# Tuning a minibinder against a phage tail collar protein

The starting design is a 93-residue minibinder that lays its β-strands against a phage tail collar domain-containing protein from *Paenibacillus*. All structures and binding effects here are predicted, not measured.

Target: MNKPYLGEIRKFTGESAPAGWVFCNGQELSVEQYQSLYAVIGAAYGGDGVNTFKVPELPQVKCFRTRENTAVQQQFMIATEGLVHEWNELRLT

Starting design: GITIRAIVRIVRDPFGRIRPYFTLEIEDDDDDDDDPDVSIIVPRYDPDTRTLDFVVIIDGEPIPFRIPVPNPSEVIFTITIEGGRITLTFTNQ

A model of the two together, with the target as the first chain:
């Protein structure tokens, strides 16, 4: 997987997000634990803006059944670490 | 071609903060395997400049956009990528 930009949103097929990503399910994250991502999005999507913030809630991309009749889902995920785009550099200081 | 549709509502929450709510749709309108990889850095609203800031990433190249939104409103924009041409269209409702 190519190295992402911090805050980049990609599609992913799998049960759990890879290391360095979280699914965009609108869940709360700790500001202390995800300081870099918080610097990019702040509390724009929710949370108390001091101890917690939320990621966007984005719909499932698609859901198909395989020939073995197994459900397959694609979800949006957001990078919690990665390259810093110049627009976000000042917010990390 | 690939079409990205984003609908962003920039609203004032009950605590007086201005927040974006967005829906992201990505459509591939044919079976062509030559379509570029497209992703986005999570959009944000900058209240100091009154702009909606987002970055579209096409085959690993970040392309930043800064759209003026002087008053909270619903903004719909579409990004179309065909034959190496990128077209941005937006409507303020």
């Amino acid at each position: 997987m190519n190295k992402p930009y911090l805050g980049e949103i990609r599609k992913f097929t799998g049960e759990s997000a890879p290391a360095g990503w979280v699914f965009c399910n609108g869940q709360e994250l700790s500001v202390e634990q995800y300081q870099s991502l918080y610097a990019v999005i702040g509390a724009a999507y929710g949370g108390d803006g001091v101890n917690t913030f939320k990621v966007p809630e984005l719909p499932q991309v698609k859901c198909f059944r395989t020939r073995e009749n197994t459900a397959v889902q694609q979800q949006f995920m957001i990078a919690t670490e990665g390259l810093v785009h110049e627009w976000n550099e000042l917010r990390l200081t | 071609g690939i079409t990205i549709r984003a609908i962003v509502r920039i609203v004032r929450d009950p605590f007086g903060r201005i927040r974006p709510y967005f829906t992201l749709e990505i459509e591939d309108d044919d079976d062509d395997d030559d379509d570029p990889d497209v992703s986005i850095i999570v959009p944000r609203y900058d209240p100091d400049t009154r702009t909606l800031d987002f970055v579209v990433i096409i085959d690993g190249e970040p392309i930043p956009f800064r759209i003026p939104v002087p008053n909270p409103s619903e903004v719909i924009f579409t990004i179309t990528i065909e034959g190496g041409r990128i077209t941005l269209t937006f409507t303020n409702q």

Binder I40 and V42 form backbone hydrogen bonds with target I9 and G7. Binder strand 2 covers target A44, Y45, P56, L58 and F76, while strands 5 and 6 meet target Y5, H85 and W87.

Each round mutates the parent sequence, the best binder so far. Mutated residues belong to the binder, and their contact partners to the target.

## The central strand and its neighbors

Problem 1. S39 hydrogen-bonds to target E8, while D46 and F65 graze R91 and W87. Would you expect S39I+D46Q+F65M to bind more strongly or more weakly?

Solution. Much more weakly, by prediction. No reliable binding arrangement emerges. Isoleucine cannot replace serine's hydrogen bond, which may contribute.

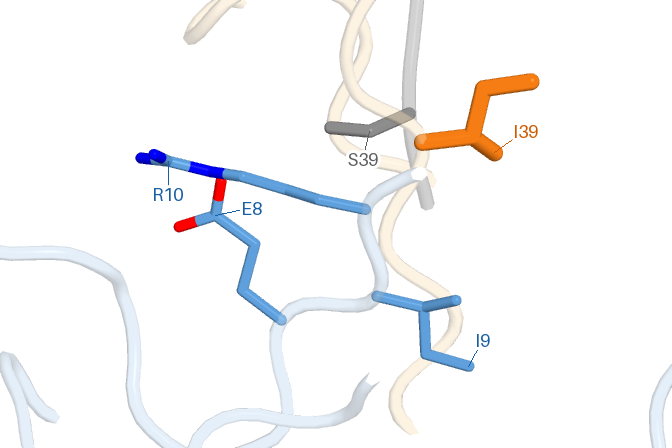
S39I beside target E8, I9 and R10, with the old side chain gray, the new one orange and the target blue. These views use one predicted model apiece and draw its polar contacts as dashes; the text follows the consensus of the predictions, so the two can differ.

Problem 2. Binder I41 rests on target Y5 and G7, P43's backbone bonds to Y45, and R44 lies against the similarly charged R91. Does I41M+P43S+R44E raise predicted binding?

Solution. It lowers it sharply, leaving the binder's placement uncertain. Any benefit from reversing the charge apparently cannot rescue this combination.

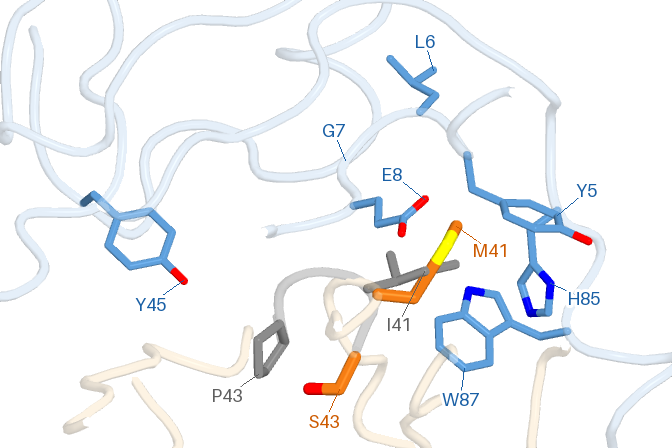
I41M and P43S near target Y5, G7 and Y45.

Problem 3. R17 skims target G47, F22 contacts Y45, P56 and L58, and V42 nestles among G7, I9, I41, Y45 and I78. Would R17E+F22Y+V42F outcompete the parent sequence?

Solution. No, it is predicted to lose badly. E17 has no lasting contact, Y22 keeps only Y45, and F42 retains its backbone bond but loses I9 and I78. Binder P43 also loses its bond to Y45. The larger side chains may not fit this hydrophobic patch.

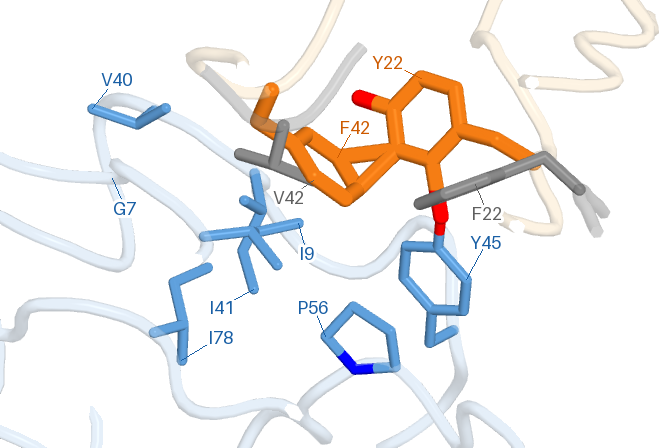
V42F and F22Y among target I9, I41, Y45, P56 and I78.

Problem 4. I26 touches target F76, I40 pairs with I9, and D53 lies against W87. Is I26M+I40L+D53L a stronger or weaker predicted binder?

Solution. Neither; it is comparable, and the parent sequence stays. M26 adds K11, L40 adds packing against I9, L53 keeps W87, and binder R44 bonds to N88. These extra contacts bring no clear advantage.

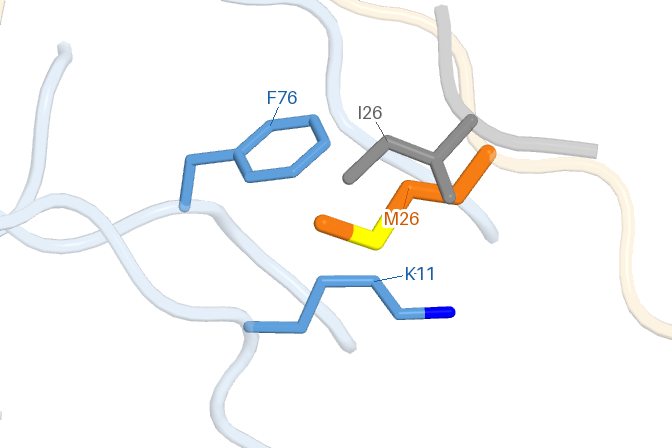
I26M beside target K11 and F76.

Problem 5. F22 sits against target Y45, P56 and L58, S39 bonds to E8, and D53 meets W87. Does F22Y+S39L+D53L raise modelled binding?

Solution. No, it falls steeply, with no dependable complex. D53L was tolerated in round 4, so suspicion falls on the hydroxyl added at 22 or removed at 39.

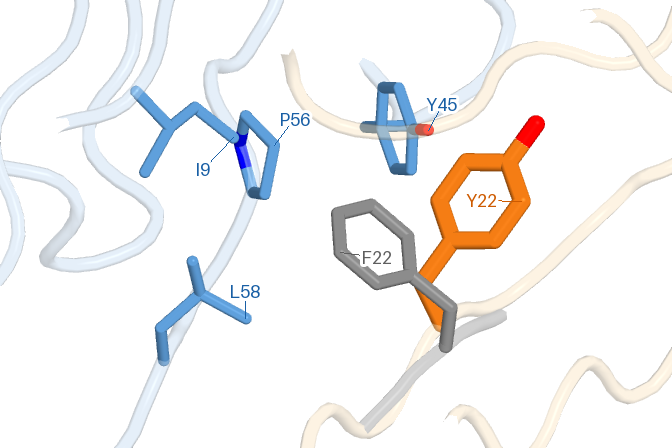
F22Y among target I9, Y45, P56 and L58.

Problem 6. R17 brushes target G47, I26 contacts F76, and P43's backbone bonds to Y45. Would R17D+I26L+P43R outcompete the parent sequence?

Solution. No, it is expected to lose heavily, and it cannot be placed reliably. Removing proline may loosen the loop that holds binder V42.

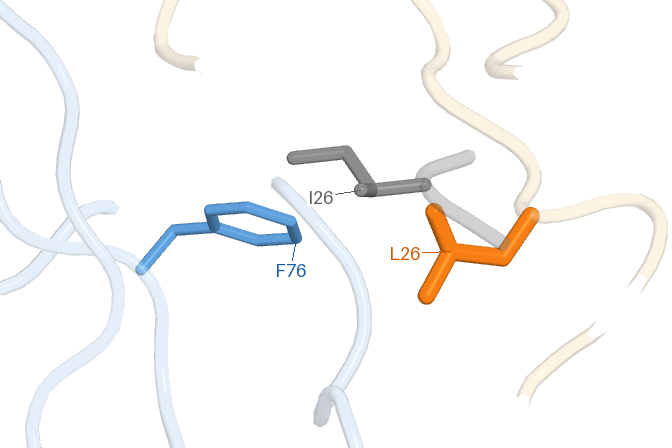
I26L beside target F76.

Problem 7. S39 bonds to target E8, F65 grazes W87, and S73 has no stable partner. Would you predict stronger or weaker binding for S39T+F65L+S73D?

Solution. Neither; predicted binding is similar, and the mutations are set aside. T39 keeps the E8 bond and touches R10, L65 still grazes W87, and D73 stays free. Threonine probably fits because it preserves the hydroxyl.

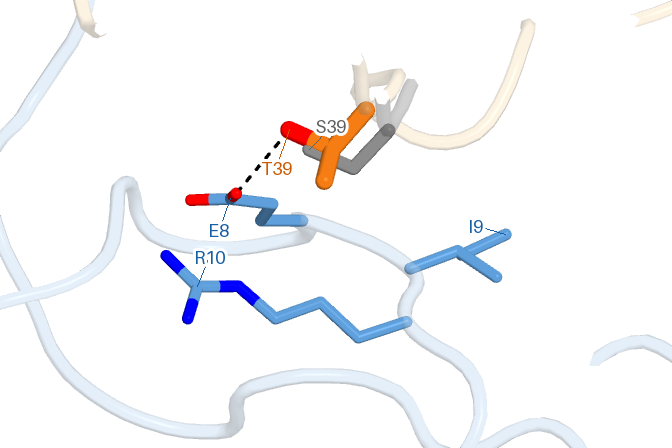
S39T beside target E8, I9 and R10.

## The H85–W87 face and the interface rim

Problem 8. R19 skims target residues 43–46, L24 meets F76, and P62 rests on Y5 and H85. Does R19K+L24Q+P62L raise predicted binding?

Solution. It lowers it. K19 bonds to A43's backbone, and Q24 and L62 keep the old partners, but binder V55 loses H85 and R44 leaves R91. Polar glutamine may suit the F76 ring poorly.

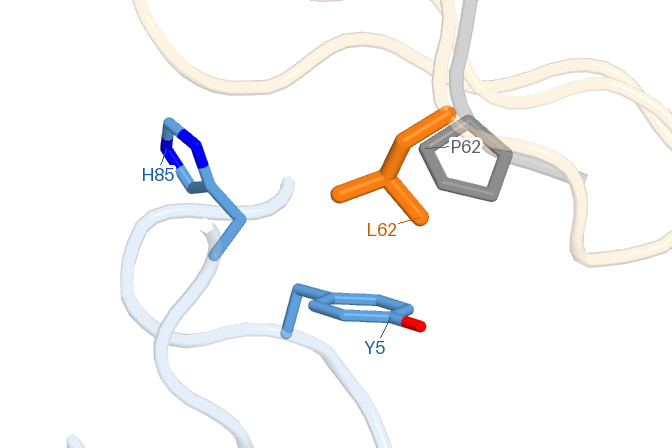
P62L beside target Y5 and H85.

Problem 9. R19 lightly touches target residues 43–46, P43 bonds to Y45, and D46 brushes R91. Would R19P+P43E+D46N outcompete the parent sequence?

Solution. No, it is predicted to trail far behind, without a settled placement. Adding proline to a strand and removing it from a loop could each disturb the backbone.

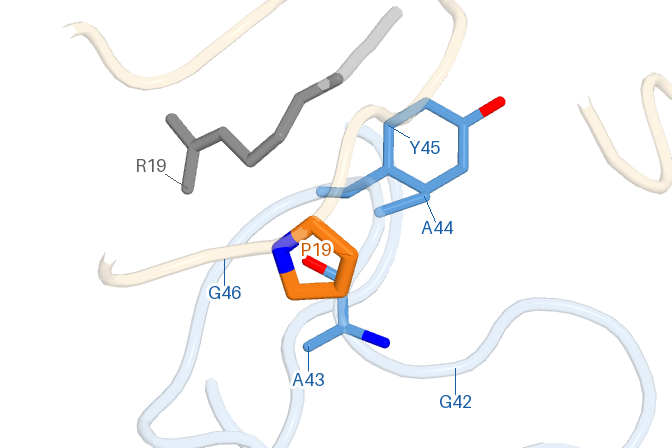
R19P beside target A43, A44, Y45 and G46.

Problem 10. D46 grazes target R91, I57 contacts Y5 and E8, and P64 meets H85 and W87. Would D46G+I57K+P64M make a stronger or weaker predicted binder?

Solution. Weaker. K57 forms a salt bridge with E8 but approaches positive R10, which may offset the gain. G46 has no lasting contact, M64 keeps only W87, and binder P62 loses Y5.

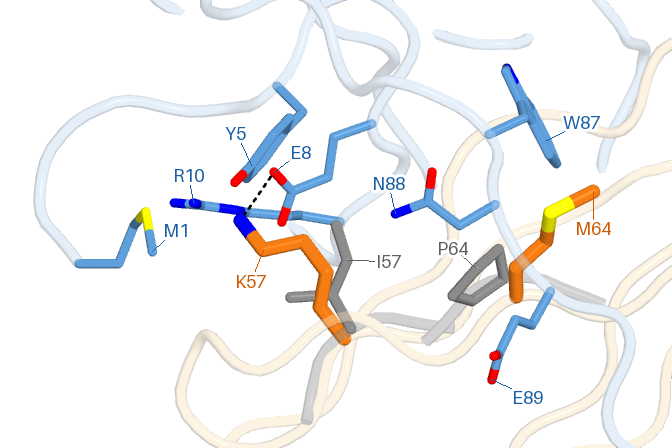
I57K and P64M near target Y5, E8, R10 and W87.

Problem 11. V55 lies against target H85, while D46 and G60 skim R91 and Y5. Does D46P+V55T+G60P raise computed binding?

Solution. No, it drops greatly, and no trustworthy complex appears. The new prolines may distort strand 4 and the loop at 60.

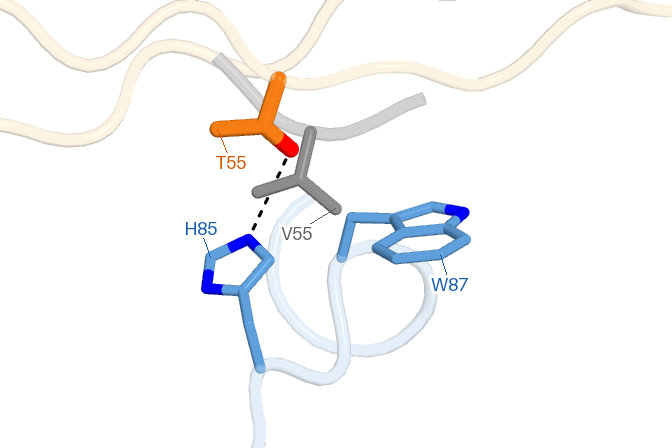
V55T beside target H85 and W87.

Problem 12. Binder I41 touches target Y5 and G7, I57 meets Y5 and E8, and R66 leans on W87. Would I41Q+I57Y+R66W outcompete the parent sequence?

Solution. Plausibly not; they are modelled as evenly matched, so the parent sequence stays. Q41 bonds to L6's backbone, Y57 bonds to H85, and W66 shifts to L90 and R91. The new contacts may simply balance those surrendered.

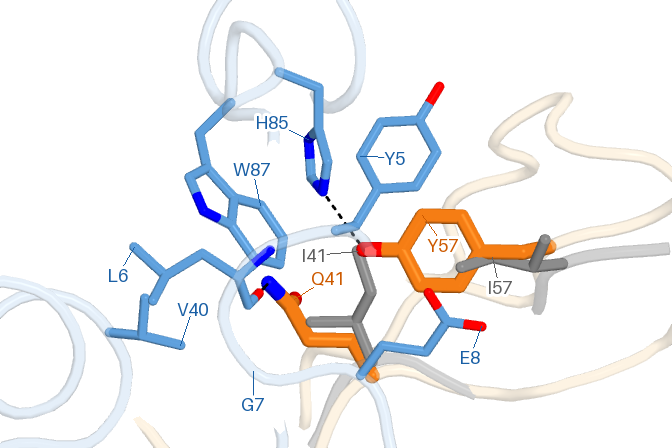
I41Q and I57Y near target Y5, L6, E8 and H85.

Problem 13. P43 bonds to target Y45, F54 brushes W87, and P62 contacts Y5 and H85. Would you expect P43I+F54L+P62N to be stronger or weaker?

Solution. Far weaker in the prediction, with its position unresolved. Every P43 replacement has fared similarly, suggesting that proline's rigidity matters, although none was tested alone.

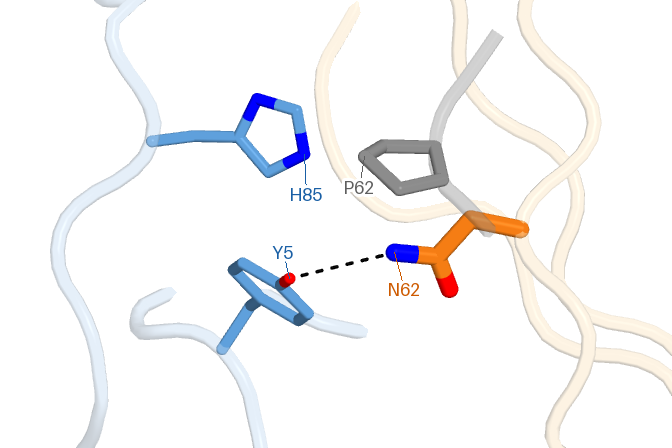
P62N beside target Y5 and H85.

## Strand 2 and the charged edges

Problem 14. P20 rests on target A44 and Y45, while R17 and G60 graze G47 and Y5. Does R17H+P20L+G60Y raise predicted binding?

Solution. It does, greatly, and this becomes the parent sequence. L20 keeps those partners and adds a backbone hydrogen bond to A44. Unlike proline, leucine has a backbone NH to donate, a plausible source of the gain. Credit may be shared, however: Y60 reaches N2, and target R10 gains a salt bridge with binder D37 and a hydrogen bond with S39. H17 has no stable partner.

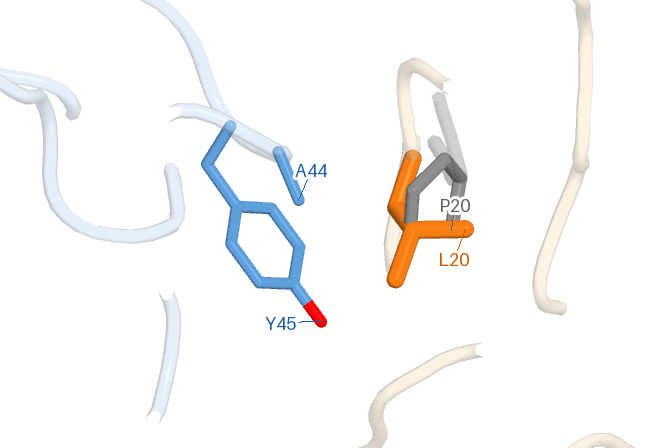
P20L beside target A44 and Y45.

Problem 15. L20 pairs with target A44, D37 forms a salt bridge with R10, and S39 bonds to E8 and R10. Would L20K+D37F+S39R outcompete the parent sequence?

Solution. No, it is predicted to lose by far, with no convincing placement. Removing R10's acidic partner while adding positive charge nearby probably disrupts the polar network.

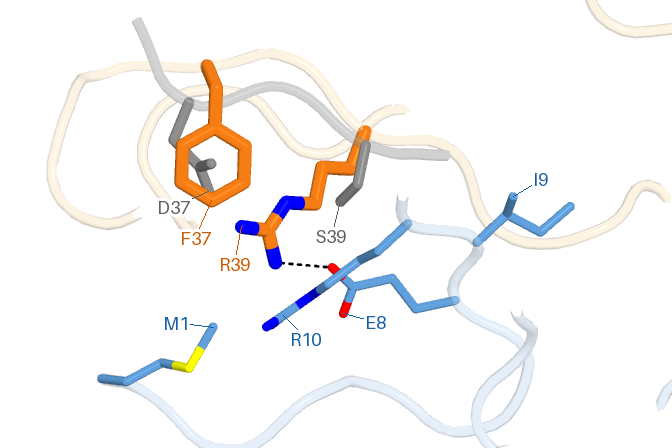
S39R and D37F near target E8 and R10.

Problem 16. R44 lies against target R91, F65 skims W87, and R66 rests on that same ring. Is R44E+F65V+R66G a stronger or weaker predicted binder?

Solution. Much weaker, and its arrangement is uncertain. Glycine removes a side chain from W87 and may destabilize strand 6. As in round 2, the effect of R44E cannot be separated out.

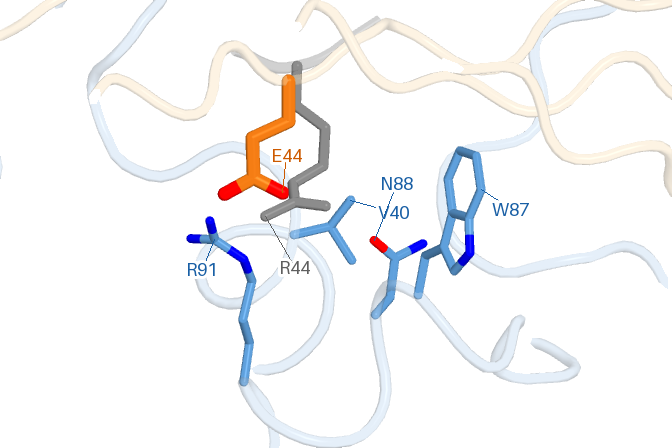
R44E among target V40, W87, N88 and R91.

Problem 17. I2 and H17 have no lasting target contacts, and T23 just reaches target L58. Would I2V+H17R+T23Y outcompete the parent sequence?

Solution. Yes, it is predicted to, and all three mutations are kept. Y23 lies against P59, the restored R17 brushes G47 and D48, and V2 remains unengaged. Aromatic rings often pair well with proline, making Y23 a likely, though unisolated, contributor.

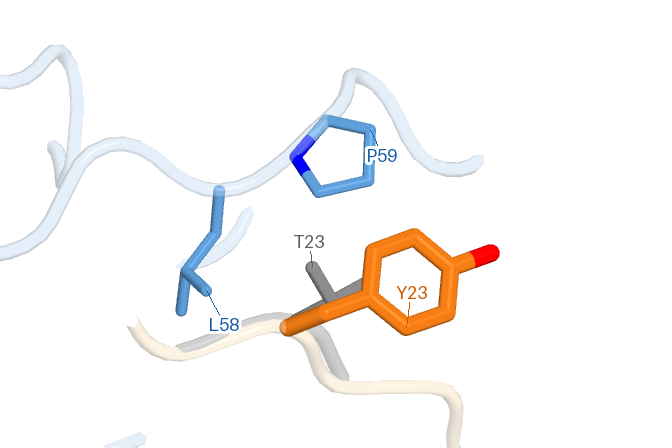
T23Y beside target L58 and P59.

## The whole interface

Round 17 gives the best design, I2V+P20L+T23Y+G60Y relative to the start. Its predicted binding is far better than the starting design's, and its interface is modelled with confidence.

Final design: GVTIRAIVRIVRDPFGRIRLYFYLEIEDDDDDDDDPDVSIIVPRYDPDTRTLDFVVIIDYEPIPFRIPVPNPSEVIFTITIEGGRITLTFTNQ

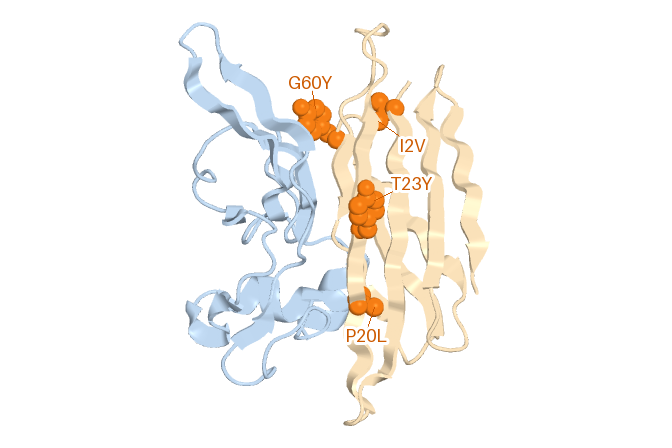
The final complex, with the target pale blue, the binder pale orange and side chains that differ from the start as orange spheres.

The predictions favor backbone pairing from binder positions 20, 40 and 42 to target A44, I9 and G7. Around those bonds they favor hydrophobic side chains: leucine at 20, phenylalanine at 22, compact valine at 42, and L24 and I26 over target F76. Binder V55, I57, P62 and P64 cover the target's Y5–H85–W87 face, while tyrosines at 23 and 60 extend the rim. Near target E8 and R10, the preferred partners are a small hydroxyl side chain at 39 and an acid at 37.

Because mutations always came in groups, the cautions are inferences. The predictions argue against replacing binder P43, enlarging F22 or V42, losing the hydroxyl at 39, making R44 acidic, or adding prolines to the contacting strands.